# Mutations at the interface of a minibinder with trafficking protein particle complex subunit 6B

The starting design was a 77-residue minibinder with four helices, set against a largely helical surface of trafficking protein particle complex subunit 6B from Trebouxiophyceae.

Target sequence: MGKNRECAESCIDYLALALVHHYRTQGQGPSLQAALDAVGERTGRQLAERYARDRPPLLDQLEAVKFVCKEFWGEVFRKAVDNLRTNHRGTFVLRDTQFRWLVRLAQNQMPAQVGQPLPAPLSKADLAADFLVLPCALVRGALAQLGWDVAVTADATSLPQVDFTLVIRQQPQR

Starting design: SYADLPEEEKKEAIKEMRKEMKGKVSEEMTDIFIDLLFGKISLEEFAEKLYEVQKDHGLMGDGGANLIEEVRALNAQ

Computed backbone of the complex, before any changes:
């Protein structure tokens, strides 16, 4: 039972990697971007609903972003975001210096999805971009559940560090 | 694709994957992930198998369980 709890916490990591591999290699059907964006947005909504259920409503955009940086990140990625910056005009940058889904990529470890000799090896930047679709969608879904329409992009030029840029589109405050 | 590898390379890749995944997820989940990667099961079958593992044993965390439910919903479209 105790060992199974740690194994269960790793399951989402391997599921994300398996999905990236699947949609990159399937040939026909929805693109990796489209599939993982849809799945991630829906999952993010459900997880945010679950994790925010027992706390007061988050009516302020800064408080919603802080919830994502701490509680949501902690439940999904098992750490808090390391740094939060804002231009005070609806743009936020969330920095995770050791993003758990990219740590193995940064270390050149040989999981099935990284460093494969077949097909021809992809660059680390290309692999990182594919792995970042799902977490961007998760964050967008989480904030959508909390009432915020957000565009999310990610920059991983210094692996395994990722900067997630959130641009909140203006909507009426209630 | 892993499914396109010569049989000797498939065996070696499977050994490496099991080694990397050991102690991190259950052997049952490892088998299901490998089956997907090597094309032995479809994404629909993969999602159903992982759903049954979660239902029977509770071996996925909240994130994993919710993600697989959404993959199942996508496959049903």
């Amino acid at each position: 039972m105790g060992k199974n709890r740690e194994c269960a916490e790793s399951c989402i990591d391997y599921l994300a990697l398996a999905l990236v591999h699947h949609y990159r290699t399937q040939g026909q059907g929805p693109s990796l971007q489209a599939a993982l964006d849809a799945v991630g947005e829906r999952t993010g909504r459900q997880l945010a609903e679950r994790y925010a259920r027992d706390r007061p409503p988050l009516l302020d955009q800064l408080e919603a972003v802080k919830f994502v940086c701490k509680e949501f990140w902690g439940e999904v990625f098992r750490k808090a975001v390391d740094n939060l910056r804002t231009n005070h005009r609806g743009t936020f940058v969330l920095r995770d210096t050791q993003f758990r889904w990219l740590v193995r990529l940064a270390q050149n470890q040989m999981p099935a999805q990284v460093g494969q000799p077949l097909p021809a090896p992809l660059s680390k930047a290309d692999l990182a971009a594919d792995f970042l679709v799902l977490p961007c969608a998760l964050v967008r879904g989480a904030l959508a559940q909390l009432g915020w329409d957000v565009a999310v992009t990610a920059d991983a030029t210094s692996l395994p560090q990722v900067d997630f840029t959130l641009v909140i589109r203006q909507q009426p405050q209630r | 694709s892993y499914a396109d590898l010569p049989e000797e390379e498939k065996k070696e890749a499977i050994k490496e994957m099991r080694k990397e995944m050991k102690g991190k997820v259950s052997e049952e989940m490892t088998d299901i992930f490998i089956d997907l990667l090597f094309g032995k099961i479809s994404l629909e079958e993969f999602a159903e198998k992982l759903y049954e593992v979660q239902k029977d044993h509770g071996l996925m965390g909240d994130g994993g369980a919710n993600l697989i439910e959404e993959v199942r919903a996508l496959n049903a479209q």

Binder M21, V25, M29 and F33 covered a patch around target C11, Y14 and L15, with binder E20 hydrogen-bonded to Y14. The binder's fourth helix ran along target V39, T43, Q46 and L47, and its D62 formed a salt bridge with target R50. All structures and binding effects were computed in silico, and none was measured.

## 1. M29->F and G63->I

The design carrying M29->F and G63->I was a better predicted binder than the start and became the current lead. In helix 2, F29 kept methionine's contact with target C11 and added Y14. In helix 4, I63 rested against target I12, L47 and V76, where glycine had offered almost no contact. Either mutation may have helped by burying more nonpolar surface.

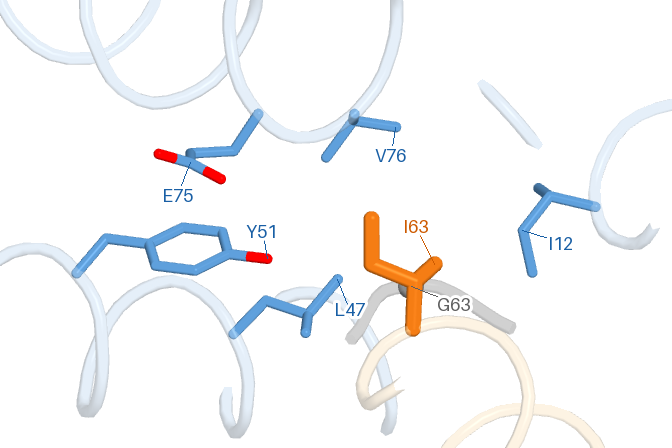
G63->I beside target I12, L47 and V76, with the old side chain gray, the new one orange and target residues blue. The close-ups each come from a single predicted structure, whose polar contacts are dashed; the description keeps to bonds found in a majority of the models.

## 2. E12->D

E12->D left predicted binding essentially unchanged and was not kept. Neither acidic side chain at this helix 1 position made lasting contact with the target.

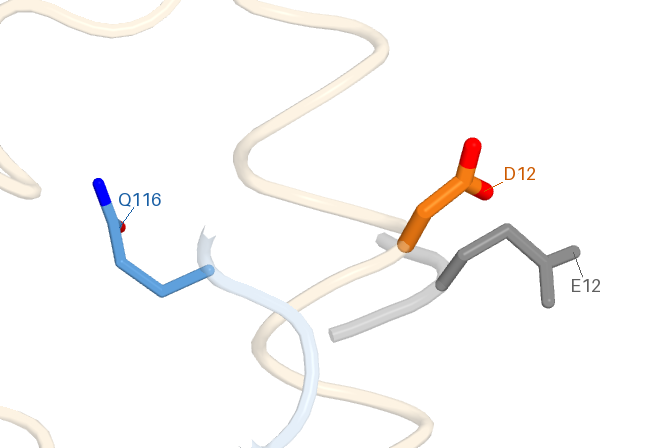
E12->D with target Q116.

## 3. V71->F

V71->F was predicted to weaken binding. The ring met the same target residues as valine, L19 and V39, while contacts elsewhere rearranged, including the loss of binder D62's packing against target R50. This helix 4 site may have had little room for extra bulk.

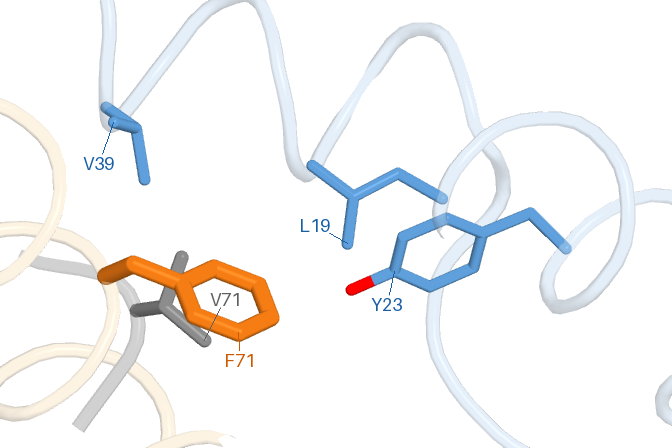
V71->F with target L19, Y23 and V39.

## 4. S1->L and M21->F

Together, S1->L and M21->F gave a far poorer predicted binder. L1 reached target T25 and L118, whereas serine had been free. In helix 1, F21 exchanged methionine's contact with target Y14 for P111 and V114. The binder moved, and its V25 lost target S10 and C11, suggesting that the new peripheral contacts could not replace the central ones.

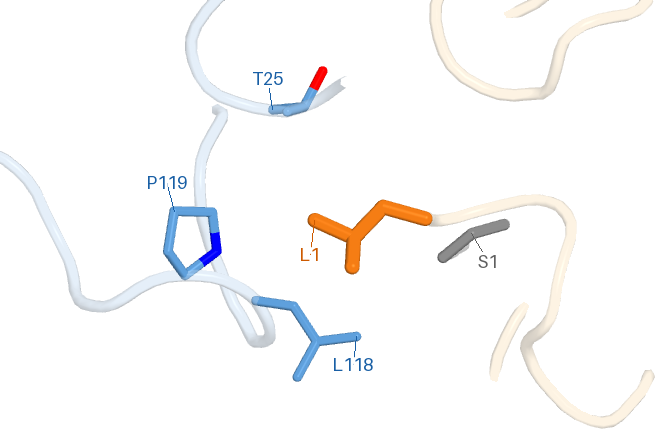
S1->L with target T25, L118 and P119, the old binder overlaid on the new pose.

## 5. A13->V

A13->V made no appreciable difference to predicted binding and was dropped. Alanine in helix 1 had only grazed target V114 and Q116, and valine found no stable partner.

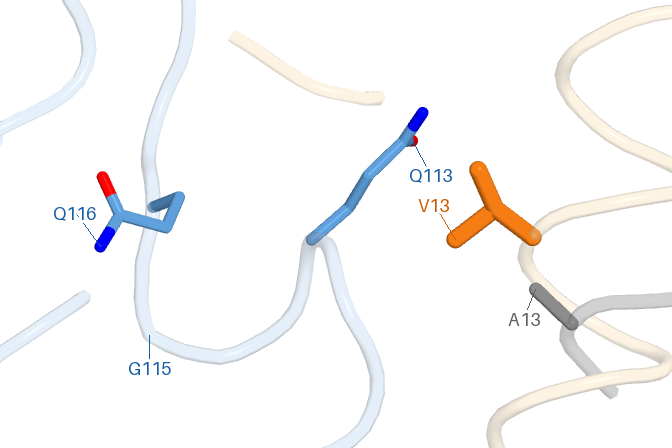
A13->V with target Q113, G115 and Q116.

## 6. E20->Y and N66->H

Combining E20->Y with N66->H was predicted to weaken binding. Y20 lay against target Y14 and M110 but lacked glutamate's hydrogen bond to Y14. In helix 4, H66 hydrogen-bonded to target Q46 and touched L47, both of which asparagine had only brushed. The lost hydrogen bond may have outweighed these gains.

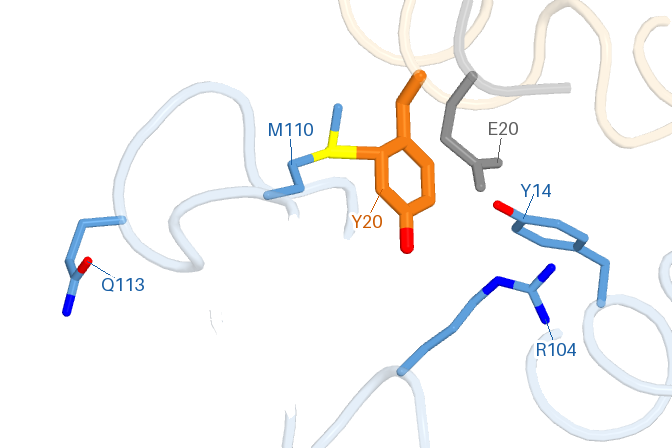
E20->Y with target Y14, R104 and M110.

## 7. L43->P and G61->E

L43->P with G61->E was predicted to weaken binding greatly. Leucine had contacted target H22 and Y23, but proline kept only H22 and, lacking an amide hydrogen, may have distorted helix 3. Glycine had just skimmed target A8, while E61 formed a salt bridge with target R78 at the cost of approaching the like-charged E9.

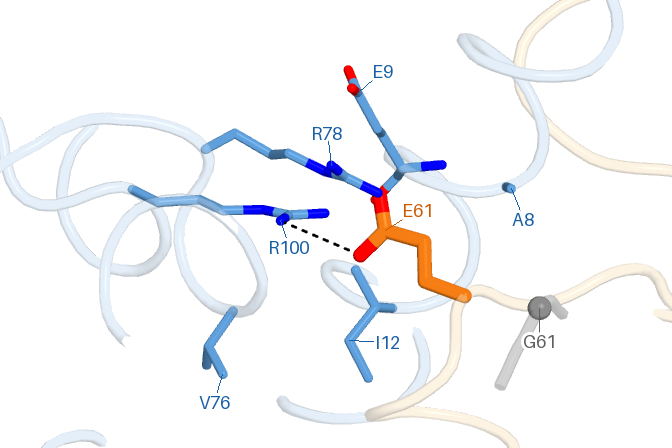
G61->E with target A8, E9 and R78.

## 8. M17->I and E20->I

The M17->I and E20->I design was a poorer predicted binder than the current lead. I17 reached target P111 and V114, where methionine had made no lasting contact. I20 also touched P111 but could not hydrogen-bond to target Y14. As in design 6, added packing apparently failed to compensate for that bond.

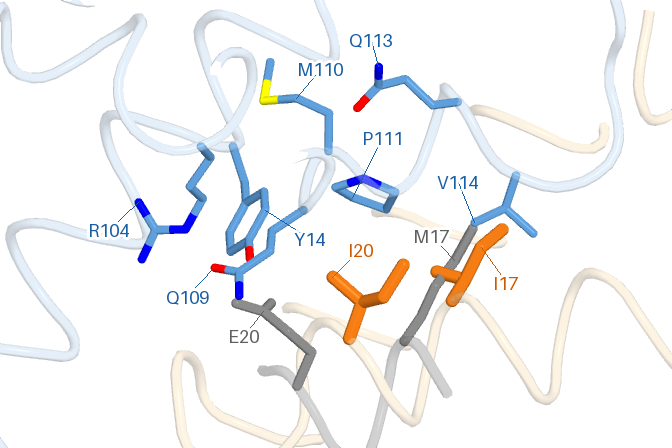
E20->I and M17->I with target Y14, P111 and V114.

## 9. F29->M and G58->E

F29->M and G58->E were together predicted to weaken binding. Restoring methionine kept target C11 but gave up Y14, while position 58 in helix 4 stayed out of contact. This was consistent with a benefit from a ring at 29, although losing glycine could also have affected the fold.

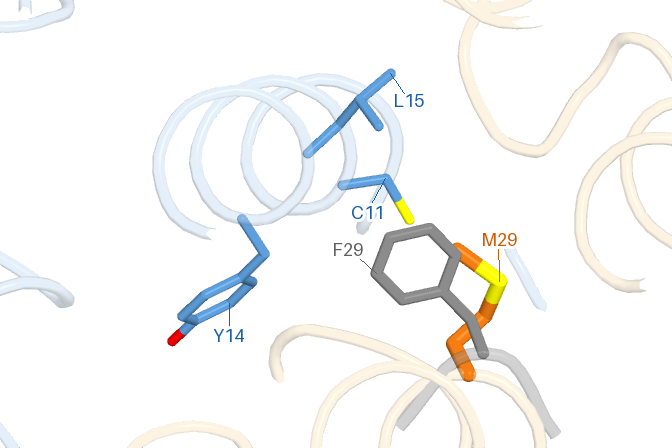
F29->M with target C11, Y14 and L15.

## 10. H57->D

H57->D was predicted to strengthen binding, and this design became the current lead. The loop histidine had been unengaged, whereas aspartate touched target A8. The binder resettled, bringing its F29 onto target L15, L36 onto H22 and L37 onto A18, while its K24 moved away from the like-charged target R104. The benefit probably came from this wider adjustment.

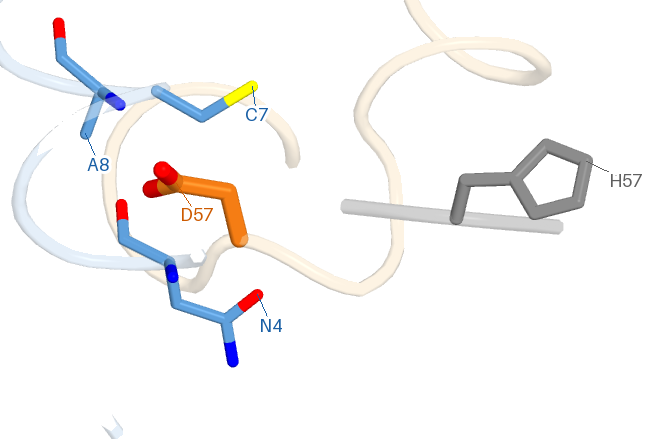
H57->D with target N4, C7 and A8, the old binder overlaid on the new pose.

## 11. V25->Y and L67->F

Introducing V25->Y and L67->F produced a much poorer predicted binder. The loop valine had nestled among target S10, C11 and Y14. Tyrosine kept only Y14, extending to L17, R104 and P111 and hydrogen-bonding to the Q109 backbone. In helix 4, F67 traded target V39 for L15, T43, L134 and L138. The binder was displaced and its M21 lost target Y14, suggesting that one or both rings were too large.

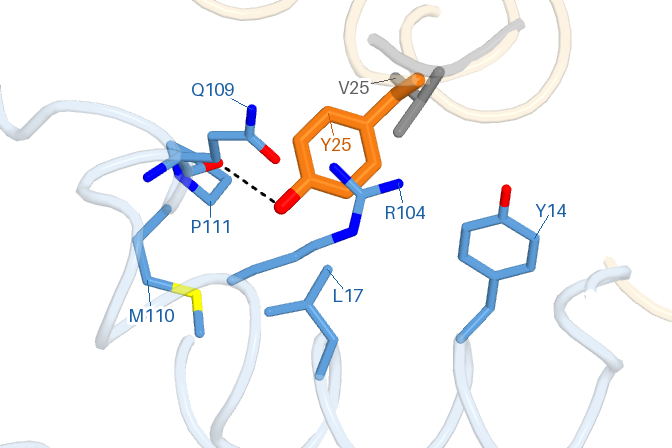
V25->Y with target Y14, L17, R104, Q109 and P111, the old binder overlaid on the new pose.

## 12. V25->M and N66->W

V25->M with N66->W was predicted to weaken binding sharply. Methionine preserved valine's partners. In the current lead, N66 hydrogen-bonded to target R42, T43 and Q46, but tryptophan merely leaned against T43 and Q46. The binder also moved, undoing the packing gained in design 10. Loss of the polar network was the likelier cause, though it was not tested alone.

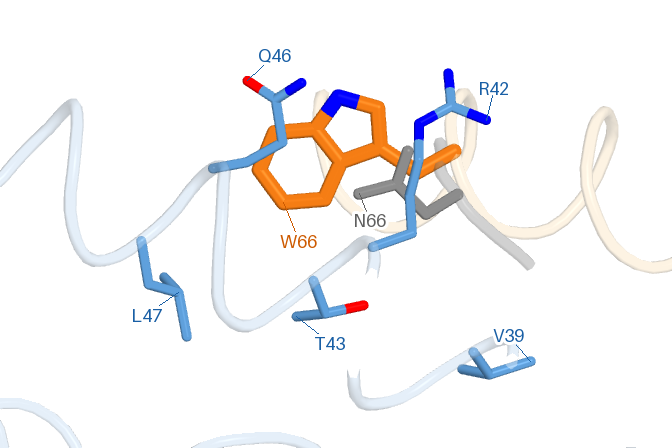
N66->W with target R42, T43 and Q46.

## 13. M17->E and E70->N

The design with M17->E and E70->N was a poorer predicted binder. Position 17 remained marginal to the interface. In helix 4, glutamate had lain along target A35 and V39, whereas asparagine touched R42 and hydrogen-bonded to T43 and Q46. The binder shifted and again lost the packing gained in design 10, which may have outweighed the new bonds.

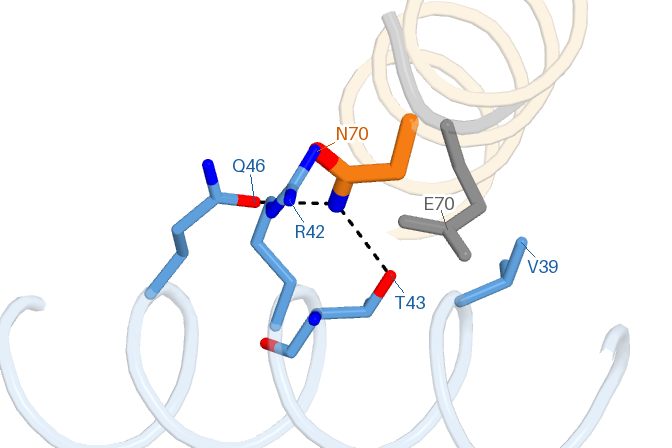
E70->N with target V39, R42, T43 and Q46, the old binder overlaid on the new pose.

## 14. Y2->F and E20->H

Y2->F with E20->H left predicted binding about level, so the current lead stood. Near the N-terminus, F2 kept target H21 but lost tyrosine's hydrogen bonds to the Q113 and V114 backbone. Glutamate, in this pose, had simply rested against target P111, and H20 added Q109 and M110, hydrogen-bonding to the Q109 backbone. The effects may have been small or may have cancelled.

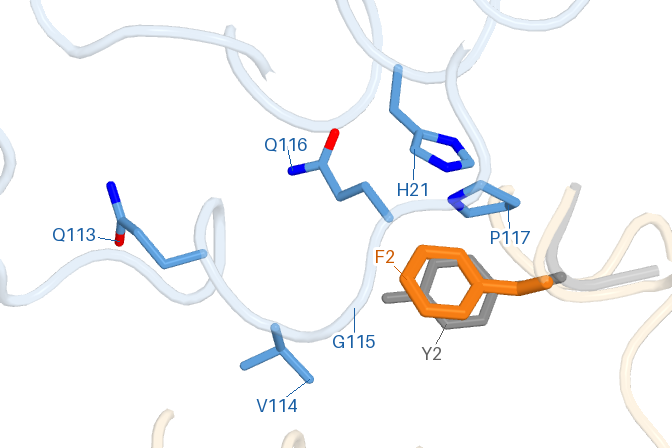
Y2->F with target H21, Q113, V114 and Q116.

## 15. L37->I and L59->F

L37->I and L59->F were jointly predicted to weaken binding. In helix 2, I37 exchanged target A18 for V114 and added a backbone hydrogen bond with its retained partner, H21. In helix 4, leucine had sat against target V76 and W101, but F59 only grazed A8. Losing these hydrophobic contacts plausibly explained the decline.

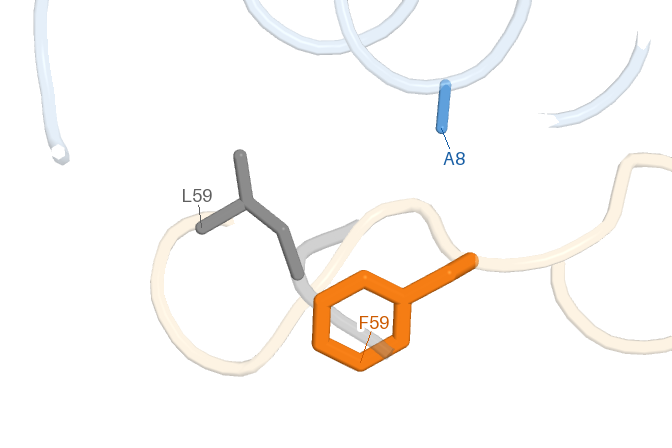
L59->F with target A8, the old binder overlaid on the new pose.

## 16. F29->Y and L74->E

F29->Y with L74->E was predicted to strengthen binding and gave the new lead. Y29 kept the ring against target C11 and Y14 and added hydrogen bonds to the C11 and L15 backbone. Near the end of helix 4, E74 hydrogen-bonded to target Y23, which leucine had scarcely reached. Either polar addition could have been responsible.

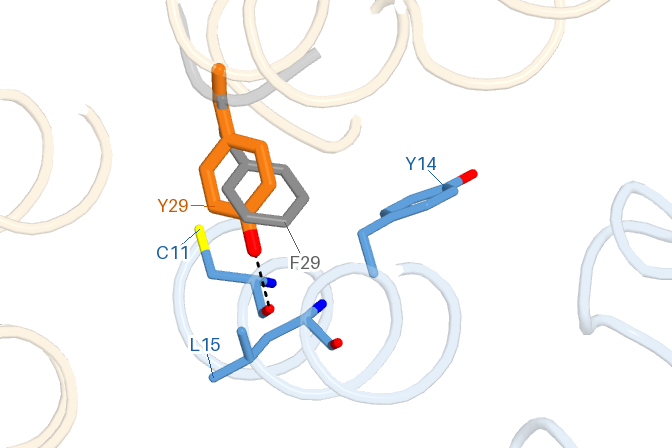
F29->Y with target C11, Y14 and L15.

## The final design and what the predictions favor

Design 16 was the best overall and a far better predicted binder than the start, with a confidently modelled interface. It carried M29->Y, H57->D, G63->I and L74->E.

Final design: SYADLPEEEKKEAIKEMRKEMKGKVSEEYTDIFIDLLFGKISLEEFAEKLYEVQKDDGLMGDIGANLIEEVRAENAQ

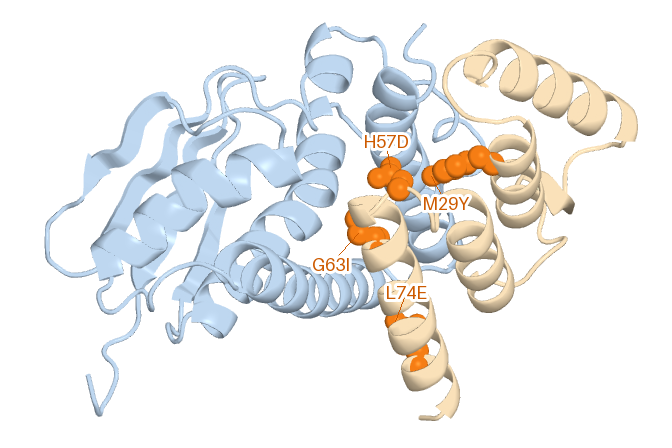
The final complex, with the target pale blue, the binder pale orange and side chains that differ from the start as orange spheres.

The predictions favor nonpolar cover of target C11, Y14, L15 and A18, supplied by binder M21, a compact V25, F33, L36, L37 and an aromatic residue at 29, with tyrosine also able to bond to the target backbone. They favor aspartate at binder 57 and aliphatic side chains at 43, 59, 67 and 71. Binder I63 arrived in a beneficial pair but was not a prominent contact in the final model.

Along helix 4, the favored pattern is partly polar: binder N66 bonding to target T43 and Q46, D62 and E69 pairing with target R50 and R42, E70 lying along target A35 and V39, and E74 reaching target Y23. Binder positions 12 and 13 mattered little for the mutations tried.

The predictions argue against phenylalanine at binder 71 and, on evidence from paired mutations only, against rings at 21, 25, 59, 66 and 67, proline at 43, and an acid beside target E9. Above all, they disfavor gaining new contacts at the expense of the central packing.